Scientist: The binder covers a stretch of exposed strand edges, with neighbouring loops and helices, on a GNAT family N-acetyltransferase from Micrococcaceae.

The target is: MTTTLTLLDPAGPDREALTDPTPLFDLRVAERFRGRCLGVEILTALTRHVFETMPDVDRFEGQTREDNSPMLRTFQRAGWVKEAHYRRGWPVEGGEPVASVAYAMLRQDWENGTTTPVPWE

The starting minibinder, our first template, is: MDYFEQSITPREYRRARRAARRNPRYRRLFEEYERRARAGEIVVALIFKDGGILPDVISISER

The two are predicted to dock like this:
Amino acid sequence: MTTTLTLLDPAGPDREALTDPTPLFDLRVAERFRGRCLGVEILTALTRHVFETMPDVDRFEGQTREDNSPMLRTFQRAGWVKEAHYRRGWPVEGGEPVASVAYAMLRQDWENGTTTPVPWE
Amino acid sequence: MDYFEQSITPREYRRARRAARRNPRYRRLFEEYERRARAGEIVVALIFKDGGILPDVISISER
Repeated sequence: MTTTLTLLDPAGPDREALTDPTPLFDLRVAERFRGRCLGVEILTALTRHVFETMPDVDRFEGQTREDNSPMLRTFQRAGWVKEAHYRRGWPVEGGEPVASVAYAMLRQDWENGTTTPVPWE
Repeated sequence: MDYFEQSITPREYRRARRAARRNPRYRRLFEEYERRARAGEIVVALIFKDGGILPDVISISER
């Protein structure tokens, strides 16, 4: 199976007009695709797109709920590194906030196939 | 939300949606992104902290 990104707006945004042009992403995969590892293919293709088309970007980041195991596995399998744990940082409608966890891929790691560790504490 | 994988906080998403609405081009793109997501398509959007774009429709093809 080959995953191809198709852009609705090939010109993209005017990133120069943005105060903070740091890219984030929103990935939505319907439950019927569970177990197909599509998230990793999509994230890998998206990472390539960002680094190849946005030469000023040295890191590409995302966040998810601590309890979103599929998204955590997607980050990990794509070679992204956990960078943050925000206690109570993810609001839950009708419930207590949960932690938000942040992952990122560095350009140098993407280019070299390496993993630069986070110096925790 | 019934989305299997999530990669952006609700606050960041709301900011992006609000920012996209200020520009008719981005508003239409964000509305189409949301429509496709509701229809169960696999979609991804690049979102910048001050606004958003949609590199957004994933075509799944077999070789």

Colleague: All structures here are modelled, and every verdict on binding is a prediction drawn from them, not a measurement.

Scientist: What would you expect from F48Y, in the binder's first strand?

Colleague: Roughly unchanged binding. F48 lies against target P13, R15, L18, P21, P23 and M54. Tyrosine keeps only L18 and P23, so the other contacts seem dispensable.

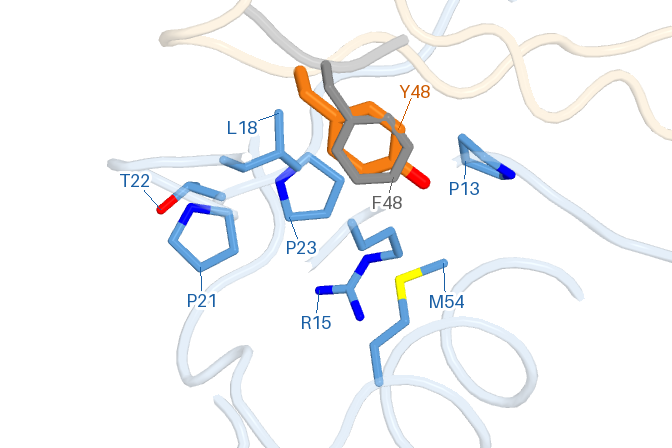
F48Y near target L18 and P23, with the old side chain gray, the new one orange and target residues blue. Dashes in these pictures mark polar contacts in a single prediction; the text goes by what most predictions agree on, which may be fewer bonds.

Scientist: Gain, loss or no change from E5D+F48Y?

Colleague: No change is predicted. E5, in the binder's opening loop, touches target P70 and M71 and hydrogen-bonds to T74. The shorter aspartate gives those up, while Y48 rests on target R15, L18 and P23. The contacts don't explain the tolerance.

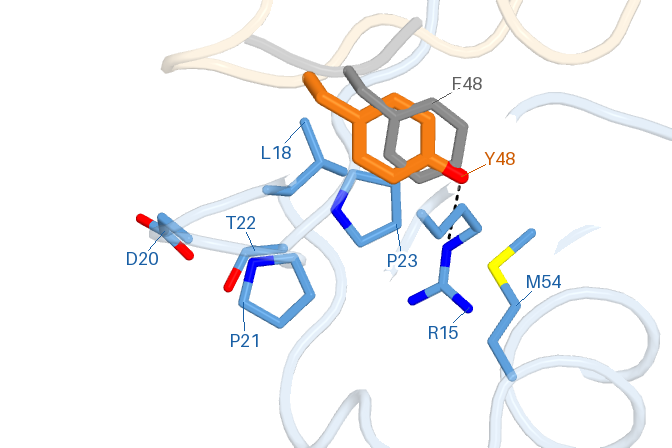
F48Y beside target R15, L18 and P23.

Scientist: Would F48D outcompete the template?

Colleague: Plausibly not; the models look evenly matched. Aspartate trades the ring's packing for a hydrogen bond to the backbone of target T22. Apparently this site can do without an aromatic.

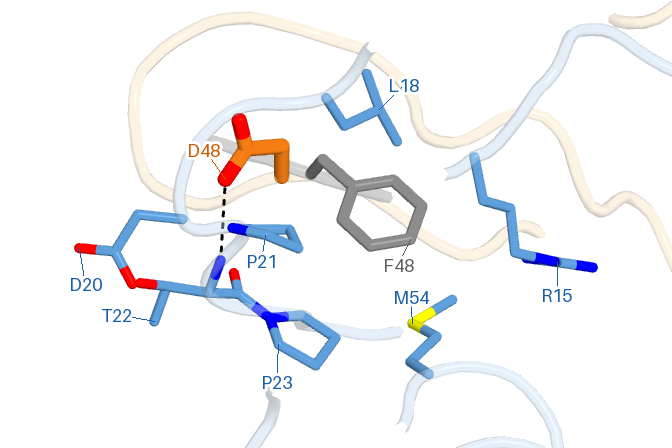
F48D with target T22 and its neighbours.

Scientist: What should I expect from E62W, near the binder's end?

Colleague: Probably similar binding. Glutamate only grazes target M1 and T2. Tryptophan settles against target M1, F33 and L38, but that extra nonpolar contact brings no predicted benefit.

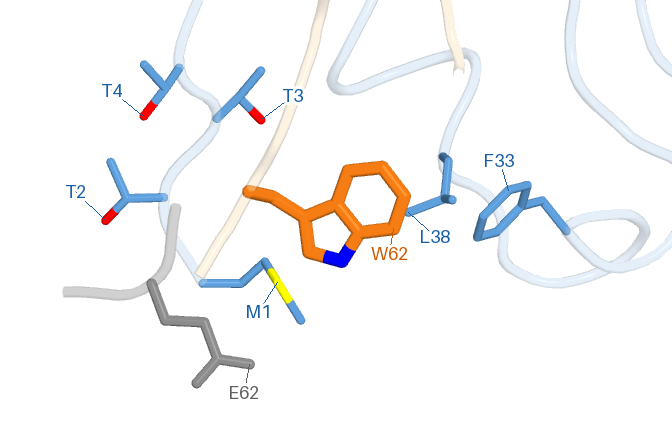
E62W near target M1, F33 and L38, with the old binder laid onto the new pose.

Scientist: Gain or loss from A45E, in the first strand?

Colleague: A predicted loss. Both residues pair with target D26 through the backbone, but glutamate also puts a negative charge beside that aspartate. Repulsion is the likely cost.

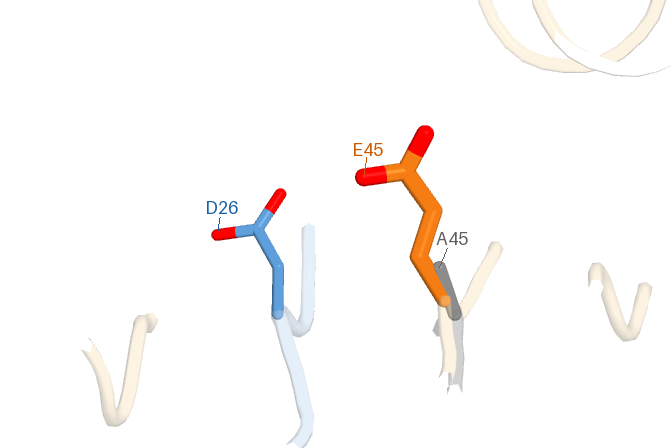
A45E beside target D26.

Scientist: Would G51Y, in the loop between the binder's strands, beat the template?

Colleague: They look level in the predictions. Glycine has no lasting contact, and tyrosine reaches target L24. Meanwhile binder F48 loses target P21 and binder D50 loses L18, perhaps cancelling the benefit.

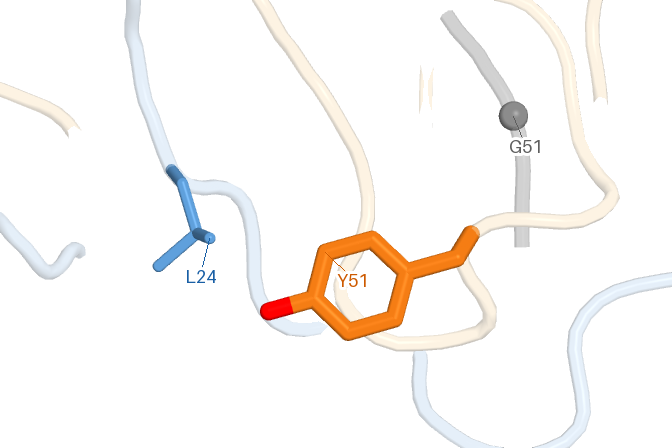
G51Y beside target L24.

Scientist: What would you expect from L29F+F48V?

Colleague: Weaker binding, likely. In the binder's second helix, L29 touches target L8 and D9, whereas phenylalanine keeps only L8. Valine at 48 retains just target L18 and P21. Since 48 tolerates other changes, I suspect L29F, though neither mutation is isolated.

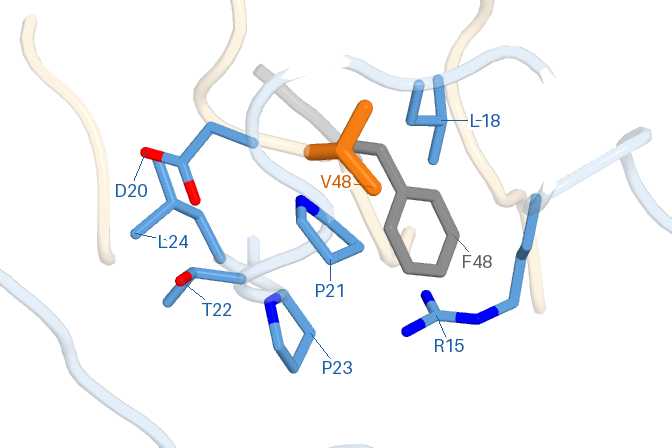
F48V near target L18 and P21.

Scientist: Gain, loss or no change from P55Q, in the binder's second strand?

Colleague: A large predicted gain, and this becomes the template. Proline hardly reaches target L7; glutamine packs against P13 and M54. Next door, binder D56 gains a hydrogen bond to the backbone of target D9. Proline lacks a backbone NH and constrains the chain, so replacing it may let this strand fit better.

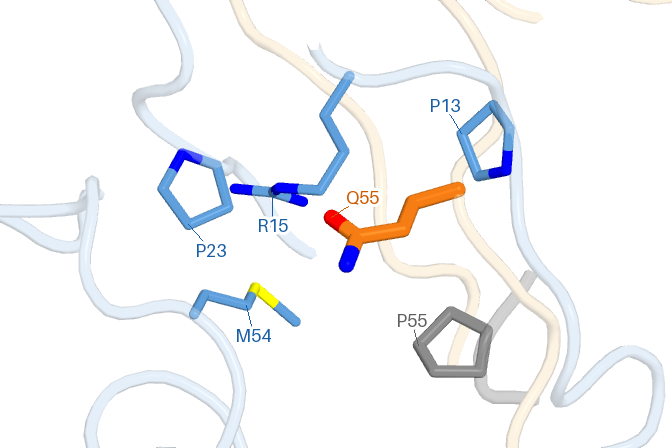
P55Q near target P13 and M54, with the old binder laid onto the new pose.

Scientist: Would E5D alone outcompete this template?

Colleague: No, it is predicted to lose. Glutamate here touches target V29, P70 and M71 and bonds to T74. Aspartate abandons these and sits near the like-charged target D26, while binder Q6 and S7 lose hydrogen bonds. Its earlier tolerance alongside F48Y suggests that context matters.

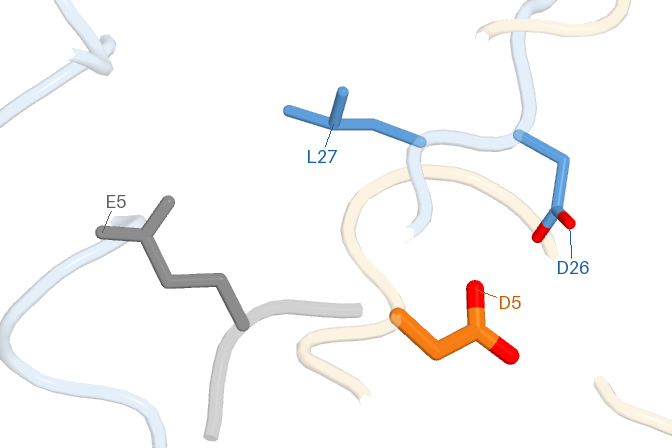
E5D near target D26 and L27, with the old binder laid onto the new pose.

Scientist: What do you expect from Y13W+Y33M, one in each binder helix?

Colleague: Much weaker binding. Tryptophan preserves Y13's packing on target D26 and R28. Y33 hydrogen-bonds to both the side chain and backbone of target D26, whereas methionine makes no stable contact. That looks the likelier cause, though the mutations come together.

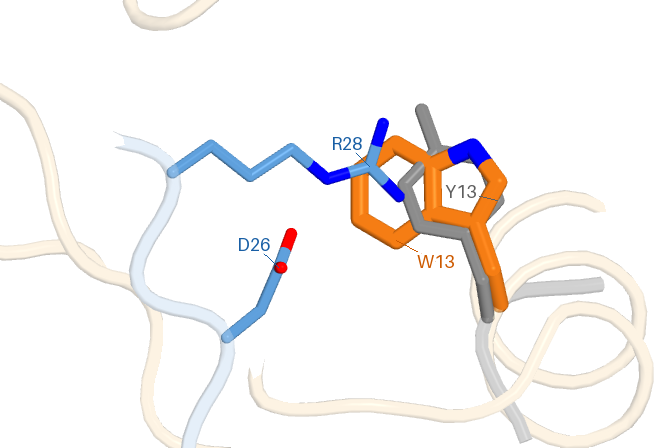
Y13W beside target D26 and R28.

Scientist: Gain or loss from Q6R+I8Y, in the opening loop?

Colleague: A large predicted loss. Arginine keeps Q6's contact with target W90, but loses the backbone bond to T64 and brings positive charge near target R28. Tyrosine keeps I8's contacts with target D26 and Q63 and adds L24. Repulsion may contribute, but I can't separate the two.

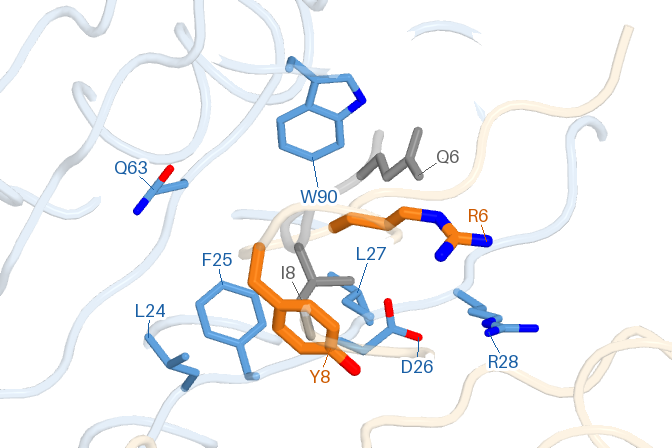
Q6R+I8Y among target L24, D26, R28, Q63 and W90.

Scientist: Would I8T+S59T outcompete the template?

Colleague: No, the prediction puts it far behind. Threonine at 8 loses isoleucine's packing on target D26 and its backbone pairing with Q63. In the second strand, threonine at 59 loses serine's pairing with target T6. Both ends of the binder seem to loosen.

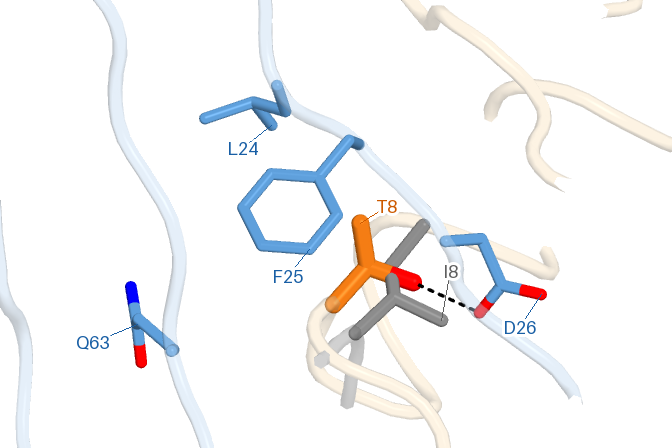
I8T near target L24, F25, D26 and Q63.

Scientist: What would you expect from Y33F+I47A?

Colleague: Much weaker binding, probably. Phenylalanine packs on target D26 and R28 but lacks the hydroxyl that bonds to D26. Alanine keeps I47's backbone pairing with target L24, though a smaller side chain might support the first strand less well. Either could matter.

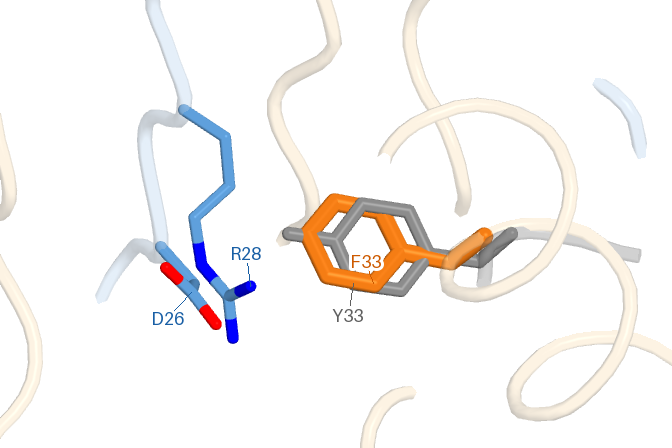
Y33F beside target D26 and R28.

Scientist: Gain, loss or no change from E5N+Y33F?

Colleague: A loss is predicted. Asparagine touches target L27 and M71 but gives up V29, P70 and T74. F33 again cannot hydrogen-bond to target D26, a recurring sign that the hydroxyl may matter, though still not isolated.

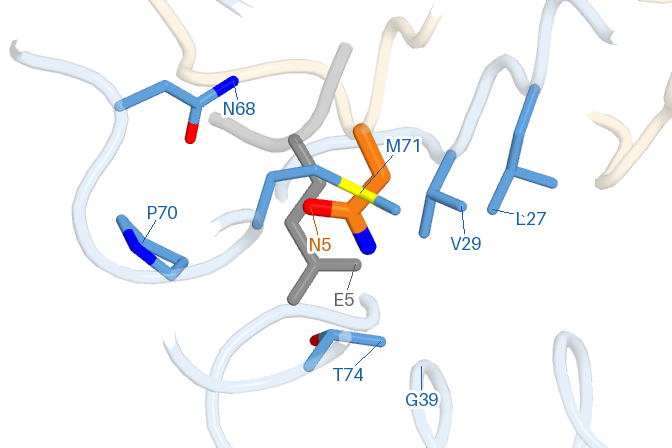
E5N near target L27, P70, M71 and T74.

Scientist: Would Q6N+L29Y beat the template?

Colleague: No, it would plausibly lose by a wide margin. Asparagine bonds to target T64 but no longer reaches W90. Tyrosine at 29 keeps target D9 and loses L8. Each sheds a contact with a nonpolar side chain, which may explain the drop.

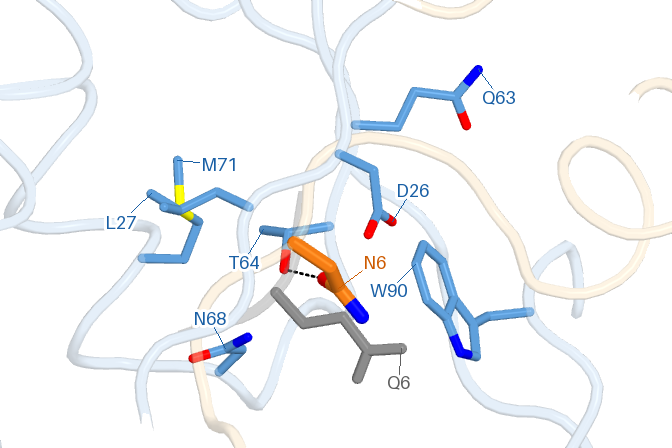
Q6N near target T64 and W90.

Scientist: What should I expect from E5F+Y26K?

Colleague: Stronger binding, probably, so both mutations enter the template. Phenylalanine gives up the bond to target T74 but nestles among L27, V29, G39, P70 and M71, a largely nonpolar patch that should suit a ring. In the second helix, lysine keeps Y26's contact with target P13 and adds a salt bridge to D9. Either or both could be responsible.

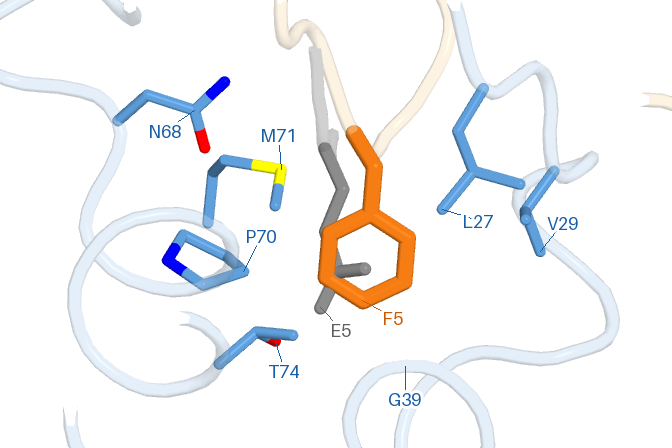
E5F among target L27, V29, G39, P70 and M71.

Scientist: Gain or loss from Y33G+V44H?

Colleague: A large predicted loss, with no reliable placement of the binder, so the new contacts are unknown. Glycine removes the side chain that holds target D26 and R28, and may destabilize the helix. Histidine puts a bulkier, polar ring where binder V44 meets target F25 and L46. Both are plausible causes.

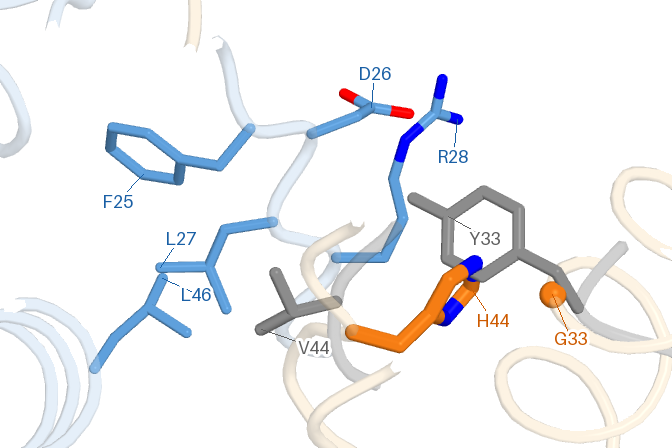
Y33G+V44H near target F25, D26, R28 and L46, with the variant laid onto the earlier design's pose.

Scientist: Which design comes out best overall?

Colleague: The one carrying E5F+Y26K+P55Q, with a confidently modelled interface and far stronger predicted binding than the start.

Its sequence is: MDYFFQSITPREYRRARRAARRNPRKRRLFEEYERRARAGEIVVALIFKDGGILQDVISISER

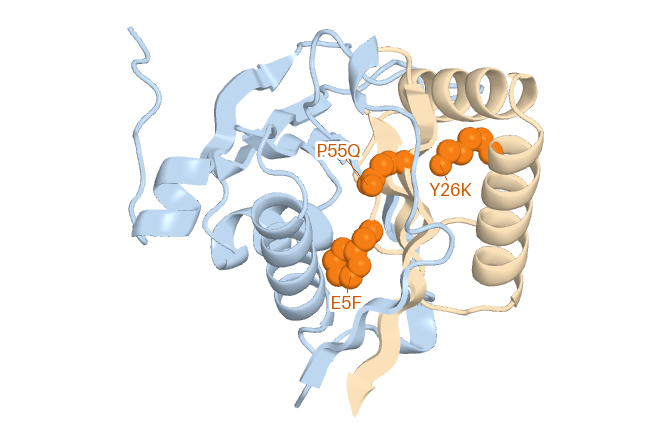
The whole final complex, target pale blue and binder pale orange, with side chains that differ from the start as orange spheres.

Scientist: So what does this target want from a binder?

Colleague: The predictions favor backbone pairing along its exposed edges: binder 43, 45 and 47 with target R28, D26 and L24, the binder's second strand with the target's first, and binder S7 and I8 with target Q63. Glutamine in place of proline at binder 55 is the clearest single improvement.

Evidence from paired mutations is less certain. It favors phenylalanine at binder 5 for the nonpolar patch, lysine at 26 near target D9, and tyrosine at 33 to hydrogen-bond with target D26. It also supports keeping binder Q6, I8, L29 and V44. Binder positions 48, 51 and 62 look more forgiving, and added bulk there brings no predicted gain.

Avoid acidic side chains near target D26, and be wary of positive charge near target R28 or of shortening the opening loop's side chains.